# Side-chain swaps in a nanobody against a lipocalin-family protein

The target, a lipocalin/cytosolic fatty-acid binding domain-containing protein from the Cyanobacteriota/Melainabacteria group: MQFGLKTSLTFFAATVCLAMPPMFPVQAQSAVQSVPFVDLKLYTGSWYEIASFETMFQDRDCAGTSATYTLNPDGTIKVWNQCYVPTFNGYRLDRIEGRAWVAEPNSQARLKVSFFGPFEGDYWVLALDENYQYALVGAPNRNYLWVLSRDPVMSESVYQSLLDTARSQGFDVSRLRLTPSREQGLNQGSARANSQVR

The starting nanobody: QVQLQESGGGLVQPGGSLRLSCAASGFVDDIIEMRWYRQAPGEEREFVAFINVETGTTNYADSVKGRFTISRDNGKNTLYLQMNSLKPEDTAVYFCVADGVESPDSWGQGTQVTVSS

Computed backbone of the complex, before any changes:
Amino acid sequence: MQFGLKTSLTFFAATVCLAMPPMFPVQAQSAVQSVPFVDLKLYTGSWYEIASFETMFQDRDCAGTSATYTLNPDGTIKVWNQCYVPTFNGYRLDRIEGRAWVAEPNSQARLKVSFFGPFEGDYWVLALDENYQYALVGAPNRNYLWVLSRDPVMSESVYQSLLDTARSQGFDVSRLRLTPSREQGLNQGSARANSQVR
Amino acid sequence: QVQLQESGGGLVQPGGSLRLSCAASGFVDDIIEMRWYRQAPGEEREFVAFINVETGTTNYADSVKGRFTISRDNGKNTLYLQMNSLKPEDTAVYFCVADGVESPDSWGQGTQVTVSS
Repeated sequence: MQFGLKTSLTFFAATVCLAMPPMFPVQAQSAVQSVPFVDLKLYTGSWYEIASFETMFQDRDCAGTSATYTLNPDGTIKVWNQCYVPTFNGYRLDRIEGRAWVAEPNSQARLKVSFFGPFEGDYWVLALDENYQYALVGAPNRNYLWVLSRDPVMSESVYQSLLDTARSQGFDVSRLRLTPSREQGLNQGSARANSQVR
Repeated sequence: QVQLQESGGGLVQPGGSLRLSCAASGFVDDIIEMRWYRQAPGEEREFVAFINVETGTTNYADSVKGRFTISRDNGKNTLYLQMNSLKPEDTAVYFCVADGVESPDSWGQGTQVTVSS
């Protein structure tokens, strides 16, 4: 989770787009759309990961994965990501602190996030209910996607609604991996979170 | 770790009032927001109310707006839920939840509220 931000490949499709005539090559491209507005004072607190795209830079055994956001006085956001990784005789608590900031101030729905070092990733809120209980977050390049919830257990109907939104935005939802709960991960290691989605 | 203990539940007639309390102890300075959830038998857990500890910002589920009030006693680390105009559909176990930076998964044991004639 926290390590997926290291894979920024820069290719120069932008050069091609800049120099191209206005053409429709193979297909019309639909840009990812974030929600119209996020009140950051309501978005703070803890969010559990229900599912995400797997990356090569995350510990694949992460269980009970969560992010906790606090709003700093300067308007930036402190980020605490953590998960539990089973070990031979117990568990290791993996934690990393990061910082996020608004990249688009009118909506506050498009943020940049950075953990240690100079690298930053995109954090776009793609769906958010009116009570700030569940969210869909992704990157505009569609290489990252998270299904987040205040409750570590999410109903099947909510989960499928968020997947429908992800599909409508062009994300390949077959890449989603259900995140084990802390109990499931520590007891089983790799048992997927059937009990987290009902 | 943060420990939470709910109290104040009970049996009440429709139209009545109850005030739930949630006492927090342990790493209470780590708490950044607090919530109430409820769960009726055979139902999914339902969000009720939220308060941000630093800003005092609150939010409520539509089903309880205007009837329930969340508040907090800063000096005593106690969260309250004032429940007025209670209805049979408010019958549930009510849970207090605290989120902290280092302790994001702190739930109380719950307190039963029963609204019945």

Numbering is sequential along each chain, with no antibody scheme applied. The site spanned the target's strands around S46, Y48, T70 and W80, the stretch from helical L42 to loop residues T44 and G45, and the loops bearing Q133 and R150. The nanobody's CDR3 lay across the strands, CDR1 and CDR2 covered L42 through G45, and the framework met the other loops. All structures and binding outcomes here were computed, not measured.

## 1. T57I

T57, in CDR2, rested against the target's L42. With isoleucine there, the nanobody was predicted to grip more loosely than the starting design. The variant had no reliable placement on the target. Isoleucine might seem a natural partner for leucine, but its extra bulk or missing hydroxyl may have counted against it.

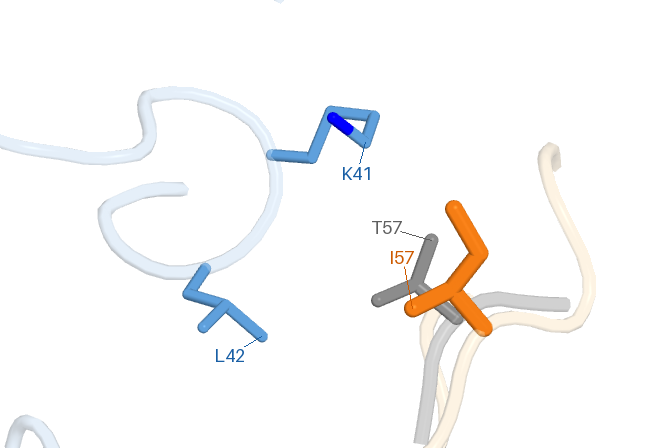
T57I overlaid on the earlier pose near K41 and L42, with the old side chain gray, the new one orange and target residues blue. Only one of the repeated predictions is pictured each time, with dashes for its possible hydrogen bonds; the text counts only contacts that most of the models share.

## 2. F50Y/P104S

F50, in CDR2, leaned on the target's L42, while P104, in CDR3, lay against target Q82 and hydrogen-bonded through its backbone to target Y48. The pair of swaps made for a worse predicted binder. The docking was uncertain, and this variant alone could not separate the added hydroxyl at 50 from the lost proline.

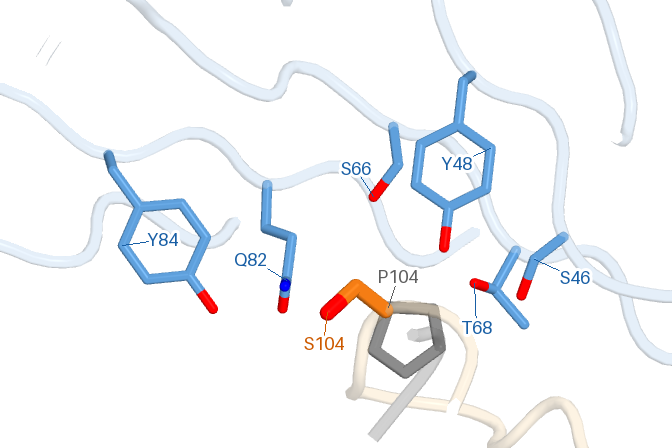
P104S from the double variant, overlaid on the earlier pose near target Y48, Q82 and Y84.

## 3. P104S

This time only the proline beside the target's Q82 and Y48 was changed. The modelled complex weakened, with no dependable binding geometry. P104S was therefore harmful without F50Y, perhaps because proline's ring both restrains the loop and supplies a contact surface.

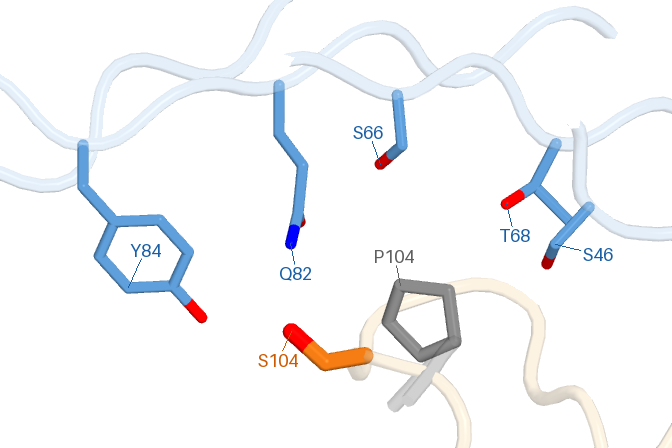
P104S alone, overlaid on the earlier pose near target S46, Q82 and Y84.

## 4. V101P

V101, in CDR3, sat against the target's W80. The model indicated that proline weakened the interface. No trustworthy pose emerged, though proline's restricted backbone and lack of an amide hydrogen could be a poor fit for this part of the loop.

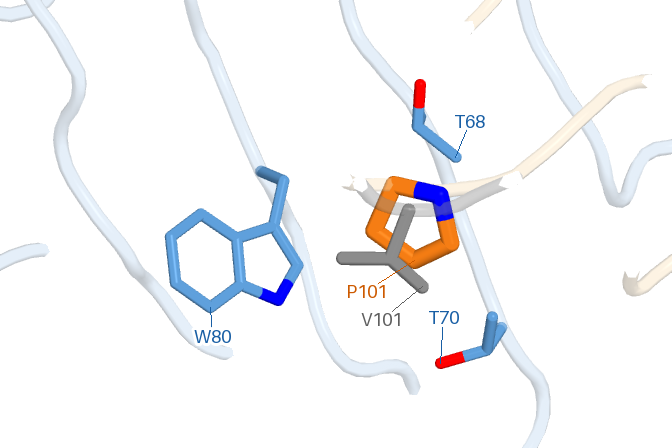
V101P overlaid on the earlier pose near target T68, T70 and W80.

## 5. R35T

R35, in CDR1, held its positive charge close to the target's R150. Threonine here lowered predicted binding, and the nanobody could not be placed with confidence. Removing an apparent repulsion was not enough, which suggested that the arginine contributed something besides charge.

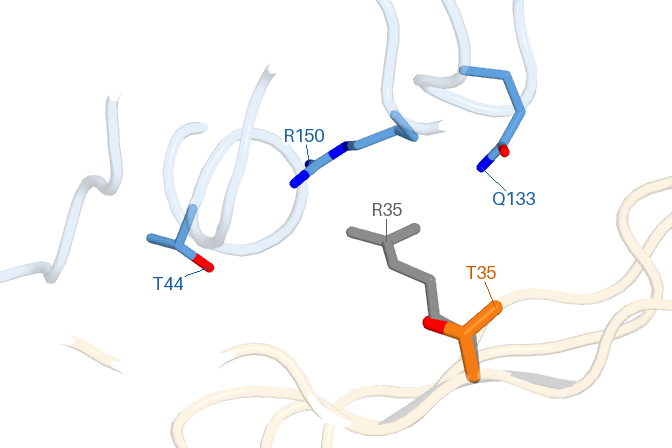
R35T overlaid on the earlier pose near target T44, Q133 and R150.

## 6. I32V

I32, in CDR1, contacted the target's G45 and T70. Once it was shortened to valine, the expected grip was looser than that of the starting design. The pose was unreliable, but the lost carbon may have mattered while this side chain was bearing on the target.

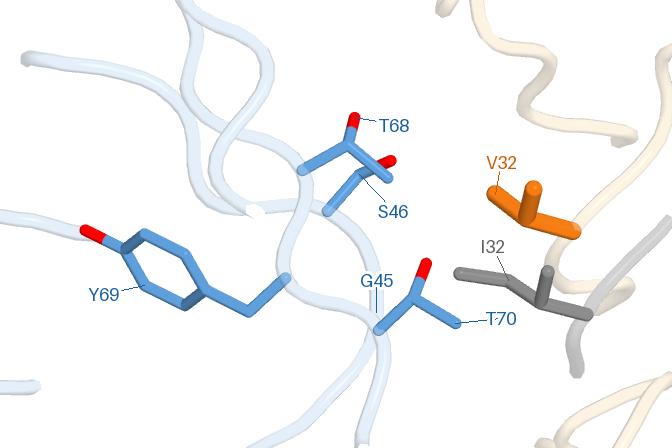
I32V with target G45, T68 and T70.

## 7. R35H

The arginine facing the target's R150 was next replaced by histidine. This made for a worse binder in the prediction, again without a settled pose. Both histidine and threonine are shorter than arginine, so its reach may have been useful.

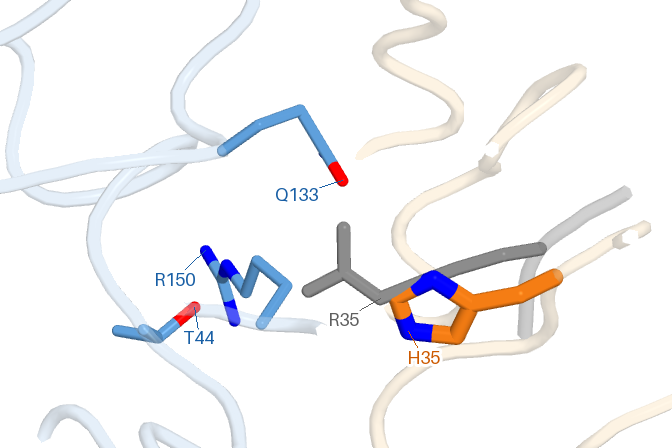
R35H with target T44, Q133 and R150.

## 8. T58W

T58, in CDR2, only grazed the target's L42. With tryptophan in its place, the computed complex weakened and its geometry became uncertain. So marginal a contact does not explain the loss, though the large ring might have disturbed the nanobody itself.

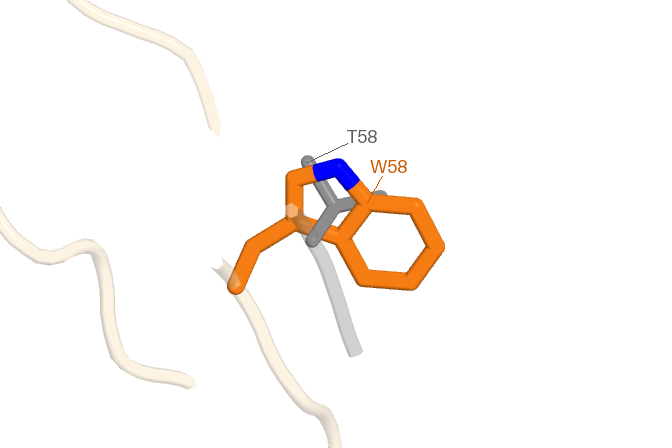
T58W, with no target residue close enough to be drawn.

## 9. T57S

Serine kept the hydroxyl of T57, which lay against the target's L42, but dropped its methyl. The model reported a weaker interface and found no convincing pose. Taken with T57I, this suggested that the position needed threonine's particular combination of size, branching and polarity. The starting design still stood.

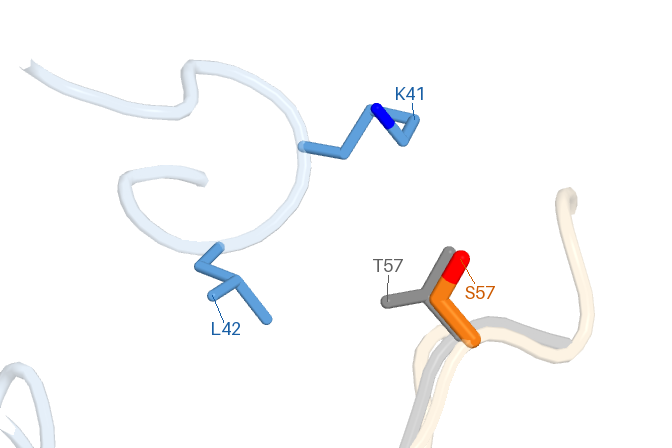
T57S overlaid on the earlier pose near target K41 and L42.

## 10. V101E

The CDR3 valine against the target's W80 became glutamate. Predicted binding rose greatly, and this variant became the best design so far.

E101 lay along the target's T70 and K78 and formed a salt bridge with the lysine. Glutamate offers both methylenes for contact and a carboxylate for charge pairing, which probably explained the gain. Elsewhere, the nanobody's Y37, N59 and D99 gained contacts with target Q133, L42 and G45, respectively. Its I32 drew away from G45, and its E102 lost a salt bridge to target R95.

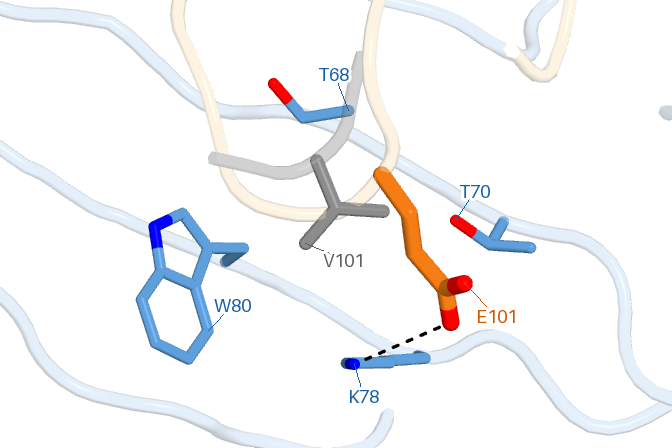
V101E with target T70, K78 and W80.

## 11. G100S

G100, in CDR3, skimmed the target's S46 and T68. With serine, the nanobody was expected to hold about as tightly as the V101E design. S100 only brushed T68, so its hydroxyl apparently found nothing useful to do. The swap was not kept.

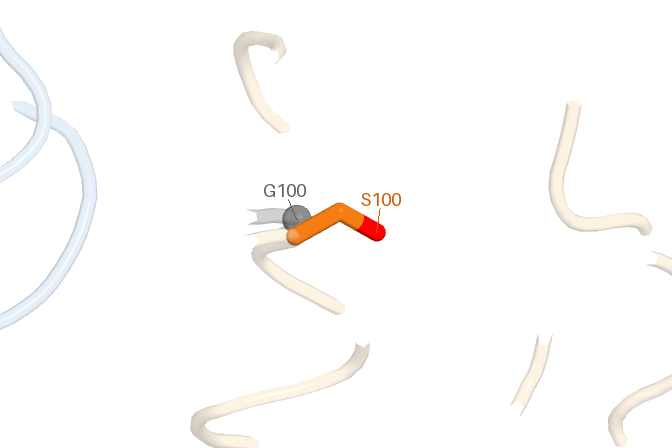
G100S, with no target residue close enough to be drawn.

## 12. F50H

The CDR2 phenylalanine on the target's L42 was changed to histidine. This made for a worse predicted binder than the V101E design. H50 still met L42, and the nanobody's N52 and T55 even gained contacts with target K41. The contacts thus gave no clear explanation, although a polar ring may be a poor neighbour for leucine.

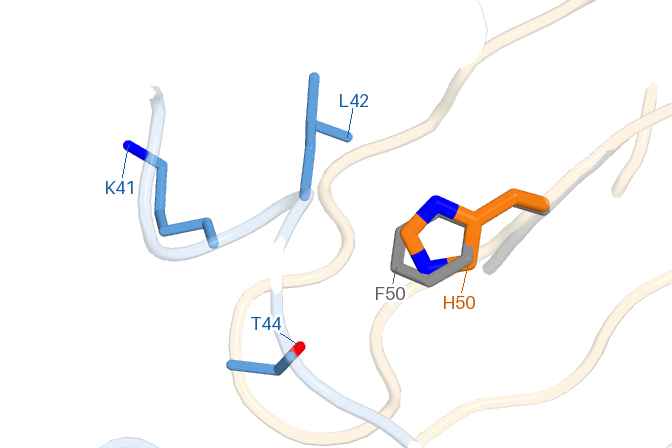
F50H with target K41, L42 and T44.

## 13. D105P

D105, in CDR3, touched the target's Y48 and hydrogen-bonded to it. Owing to the proline swap, the modelled complex strengthened, and D105P joined V101E in the best design so far.

P105 nestled against target S46 and Y48. The nanobody's W107 now hydrogen-bonded to Y48, and its G100 backbone to target T68. Proline likely suited the aromatic neighbour and steadied the loop. The gain came despite some losses, including the salt bridge from nanobody E33 to target R150.

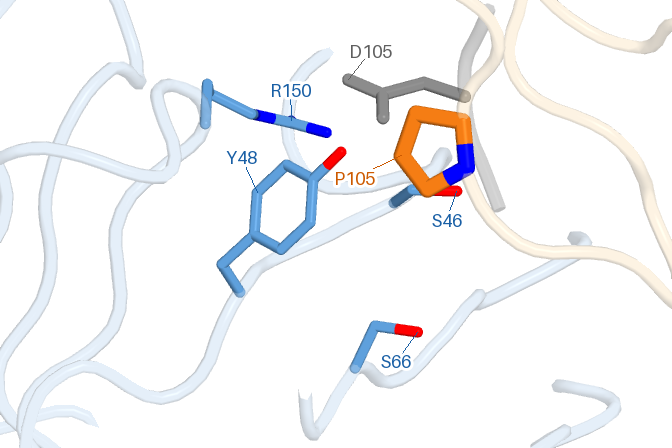
D105P with target S46, Y48 and S66.

## 14. I32V

In the V101E/D105P design, I32 made only glancing contact with the target's G45, T68, Y69 and T70. The model found that valine now left the interface about as strong as before. V32 lightly touched T68 and T70, while nanobody E101 lost its contact with T70. The swap that had hurt in variant 6 was probably tolerated because residue 32 had become peripheral. It was not carried forward from this variant.

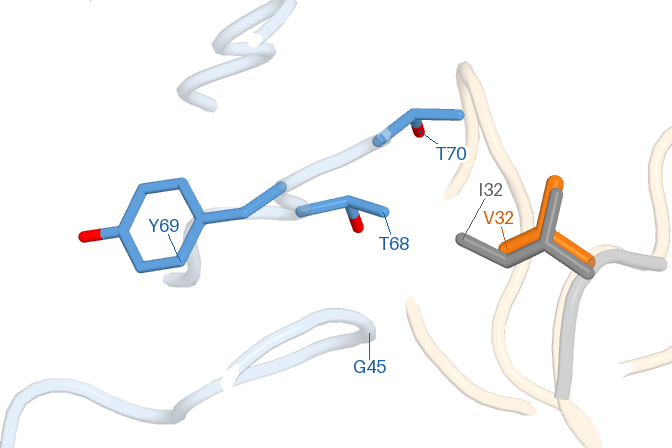
I32V with target G45, T68, Y69 and T70.

## 15. E101Y/P104Y

In CDR3, E101 lay against the target's T70 and salt-bridged to K78, while P104 rested on target Q82 and Y84. Replacing both with tyrosine lowered predicted binding sharply.

Y101 contacted T70 and W80 but could not pair with the charge of K78. Y104 reached target R182 and E183 and made a backbone hydrogen bond to Y48. Nanobody E33 also shifted, losing its hydrogen bonds to target T44 and G45 while bonding to S46 and R150. Losing the K78 salt bridge and the proline could both have hurt, but neither tyrosine was tested alone.

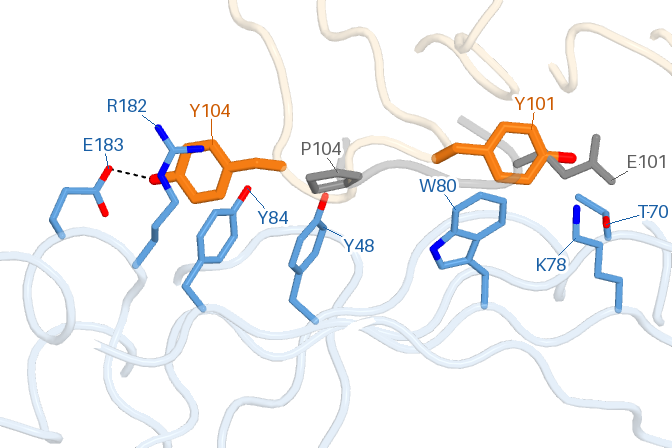
E101Y/P104Y with target T70, K78, W80, Y84, R182 and E183.

## 16. I32V/E33M

In CDR1, I32 sat at the fringe of the target's G45 and T68 to T70, while E33 lay over target T44 and G45, hydrogen-bonding to both. With both swaps made, the predicted grip was tighter than that of V101E/D105P, and this became the best design so far.

V32 stayed peripheral, and M33 covered T44 and G45 without the hydrogen bonds. The nanobody's N52 bonded to T44, its F50 reached target Y132, and its R35 bonded to the backbone of target R150, with the charges no longer crowded. Since I32V alone had been neutral on this background, methionine was the likelier contributor, perhaps because it covers this patch without burying a charge.

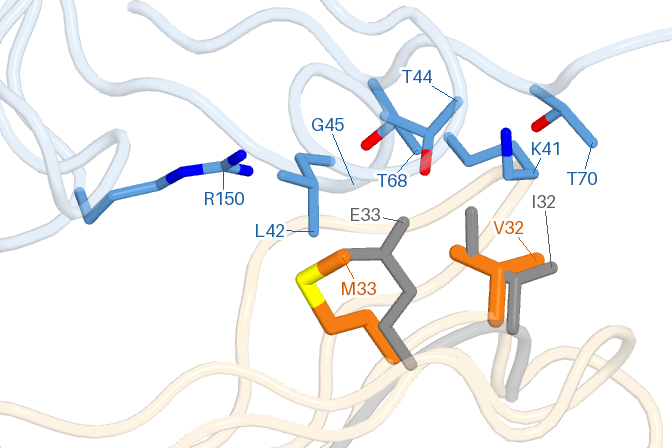
I32V/E33M with target T44, G45, T68, T70 and R150.

## 17. F50A

F50 now touched both L42 and Y132 of the target. Cutting it back to alanine made for an essentially unchanged predicted binder, and the swap was not kept.

A50 had no lasting target contact, but nanobody M33 picked up L42, and V32 settled against target T44 and T70. These shifts may have offset the missing ring and the lost R35 and N52 hydrogen bonds. Alongside F50H, this hinted that polarity mattered more than size, though the backgrounds differed.

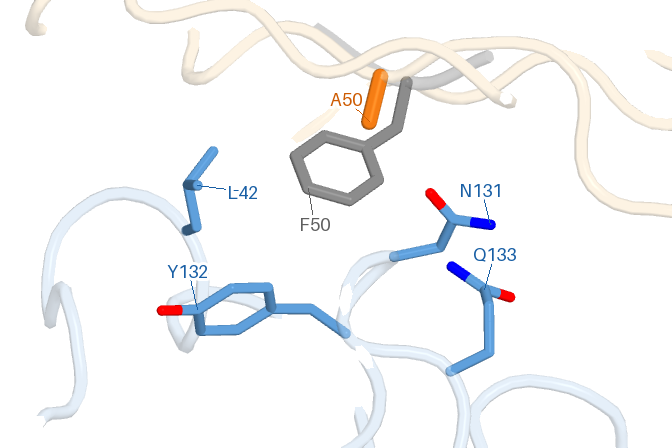
F50A with target L42, N131, Y132 and Q133.

## 18. N59Q/D99N

N59, in CDR2, only brushed the target's L42, E130 and N131. D99, in CDR3, lay against target G45 and S46 and hydrogen-bonded to the S46 backbone. With both changed, the computed complex weakened severely and had no credible pose. D99N was the more obvious suspect, since an amide accepts hydrogen bonds less strongly than a carboxylate, but the swaps were never separated.

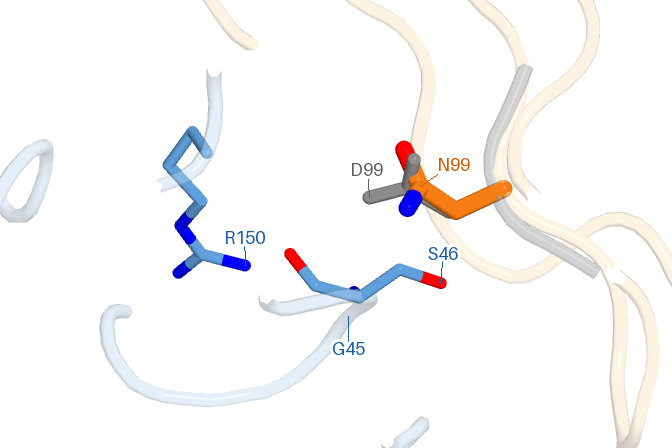
D99N from the double variant, overlaid on the earlier pose near target G45, S46 and R150.

## What the target wants from a binder

The best design overall was variant 16, carrying I32V/E33M/V101E/D105P. Its interface was confidently modelled, and its predicted binding was far better than that of the start.

Its sequence: QVQLQESGGGLVQPGGSLRLSCAASGFVDDIVMMRWYRQAPGEEREFVAFINVETGTTNYADSVKGRFTISRDNGKNTLYLQMNSLKPEDTAVYFCVADGEESPPSWGQGTQVTVSS

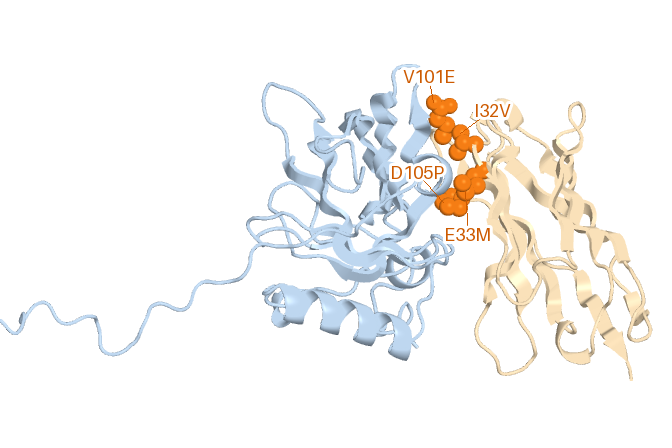
The final complex, with the target pale blue, the nanobody pale orange and the changed side chains as orange spheres.

Above all, the predictions favored an acidic side chain at nanobody position 101, within reach of the target's K78, which nanobody E102 also paired with. They favored prolines at 104 and 105, against target Q82/Y84 and S46/Y48 respectively, and probably a flexible nonpolar residue at 33 over target T44 and G45. They also supported keeping T57 beside target L42, R35 beside target R150 and, less certainly, D99 at the target's S46 backbone.

The framework contributed too, with Y37 and F47 at target Q133, R45 salt-bridged to target D151, and W107 bonded to target Y48, although these positions were never varied. Positions 32, 50 and 100 accepted valine, alanine and serine, respectively, in the improved designs.

The predictions disfavored histidine at 50, tryptophan at 58, proline at 101, serine at 104 and paired tyrosines at 101 and 104. They also argued against shortening R35 merely because it faced another arginine.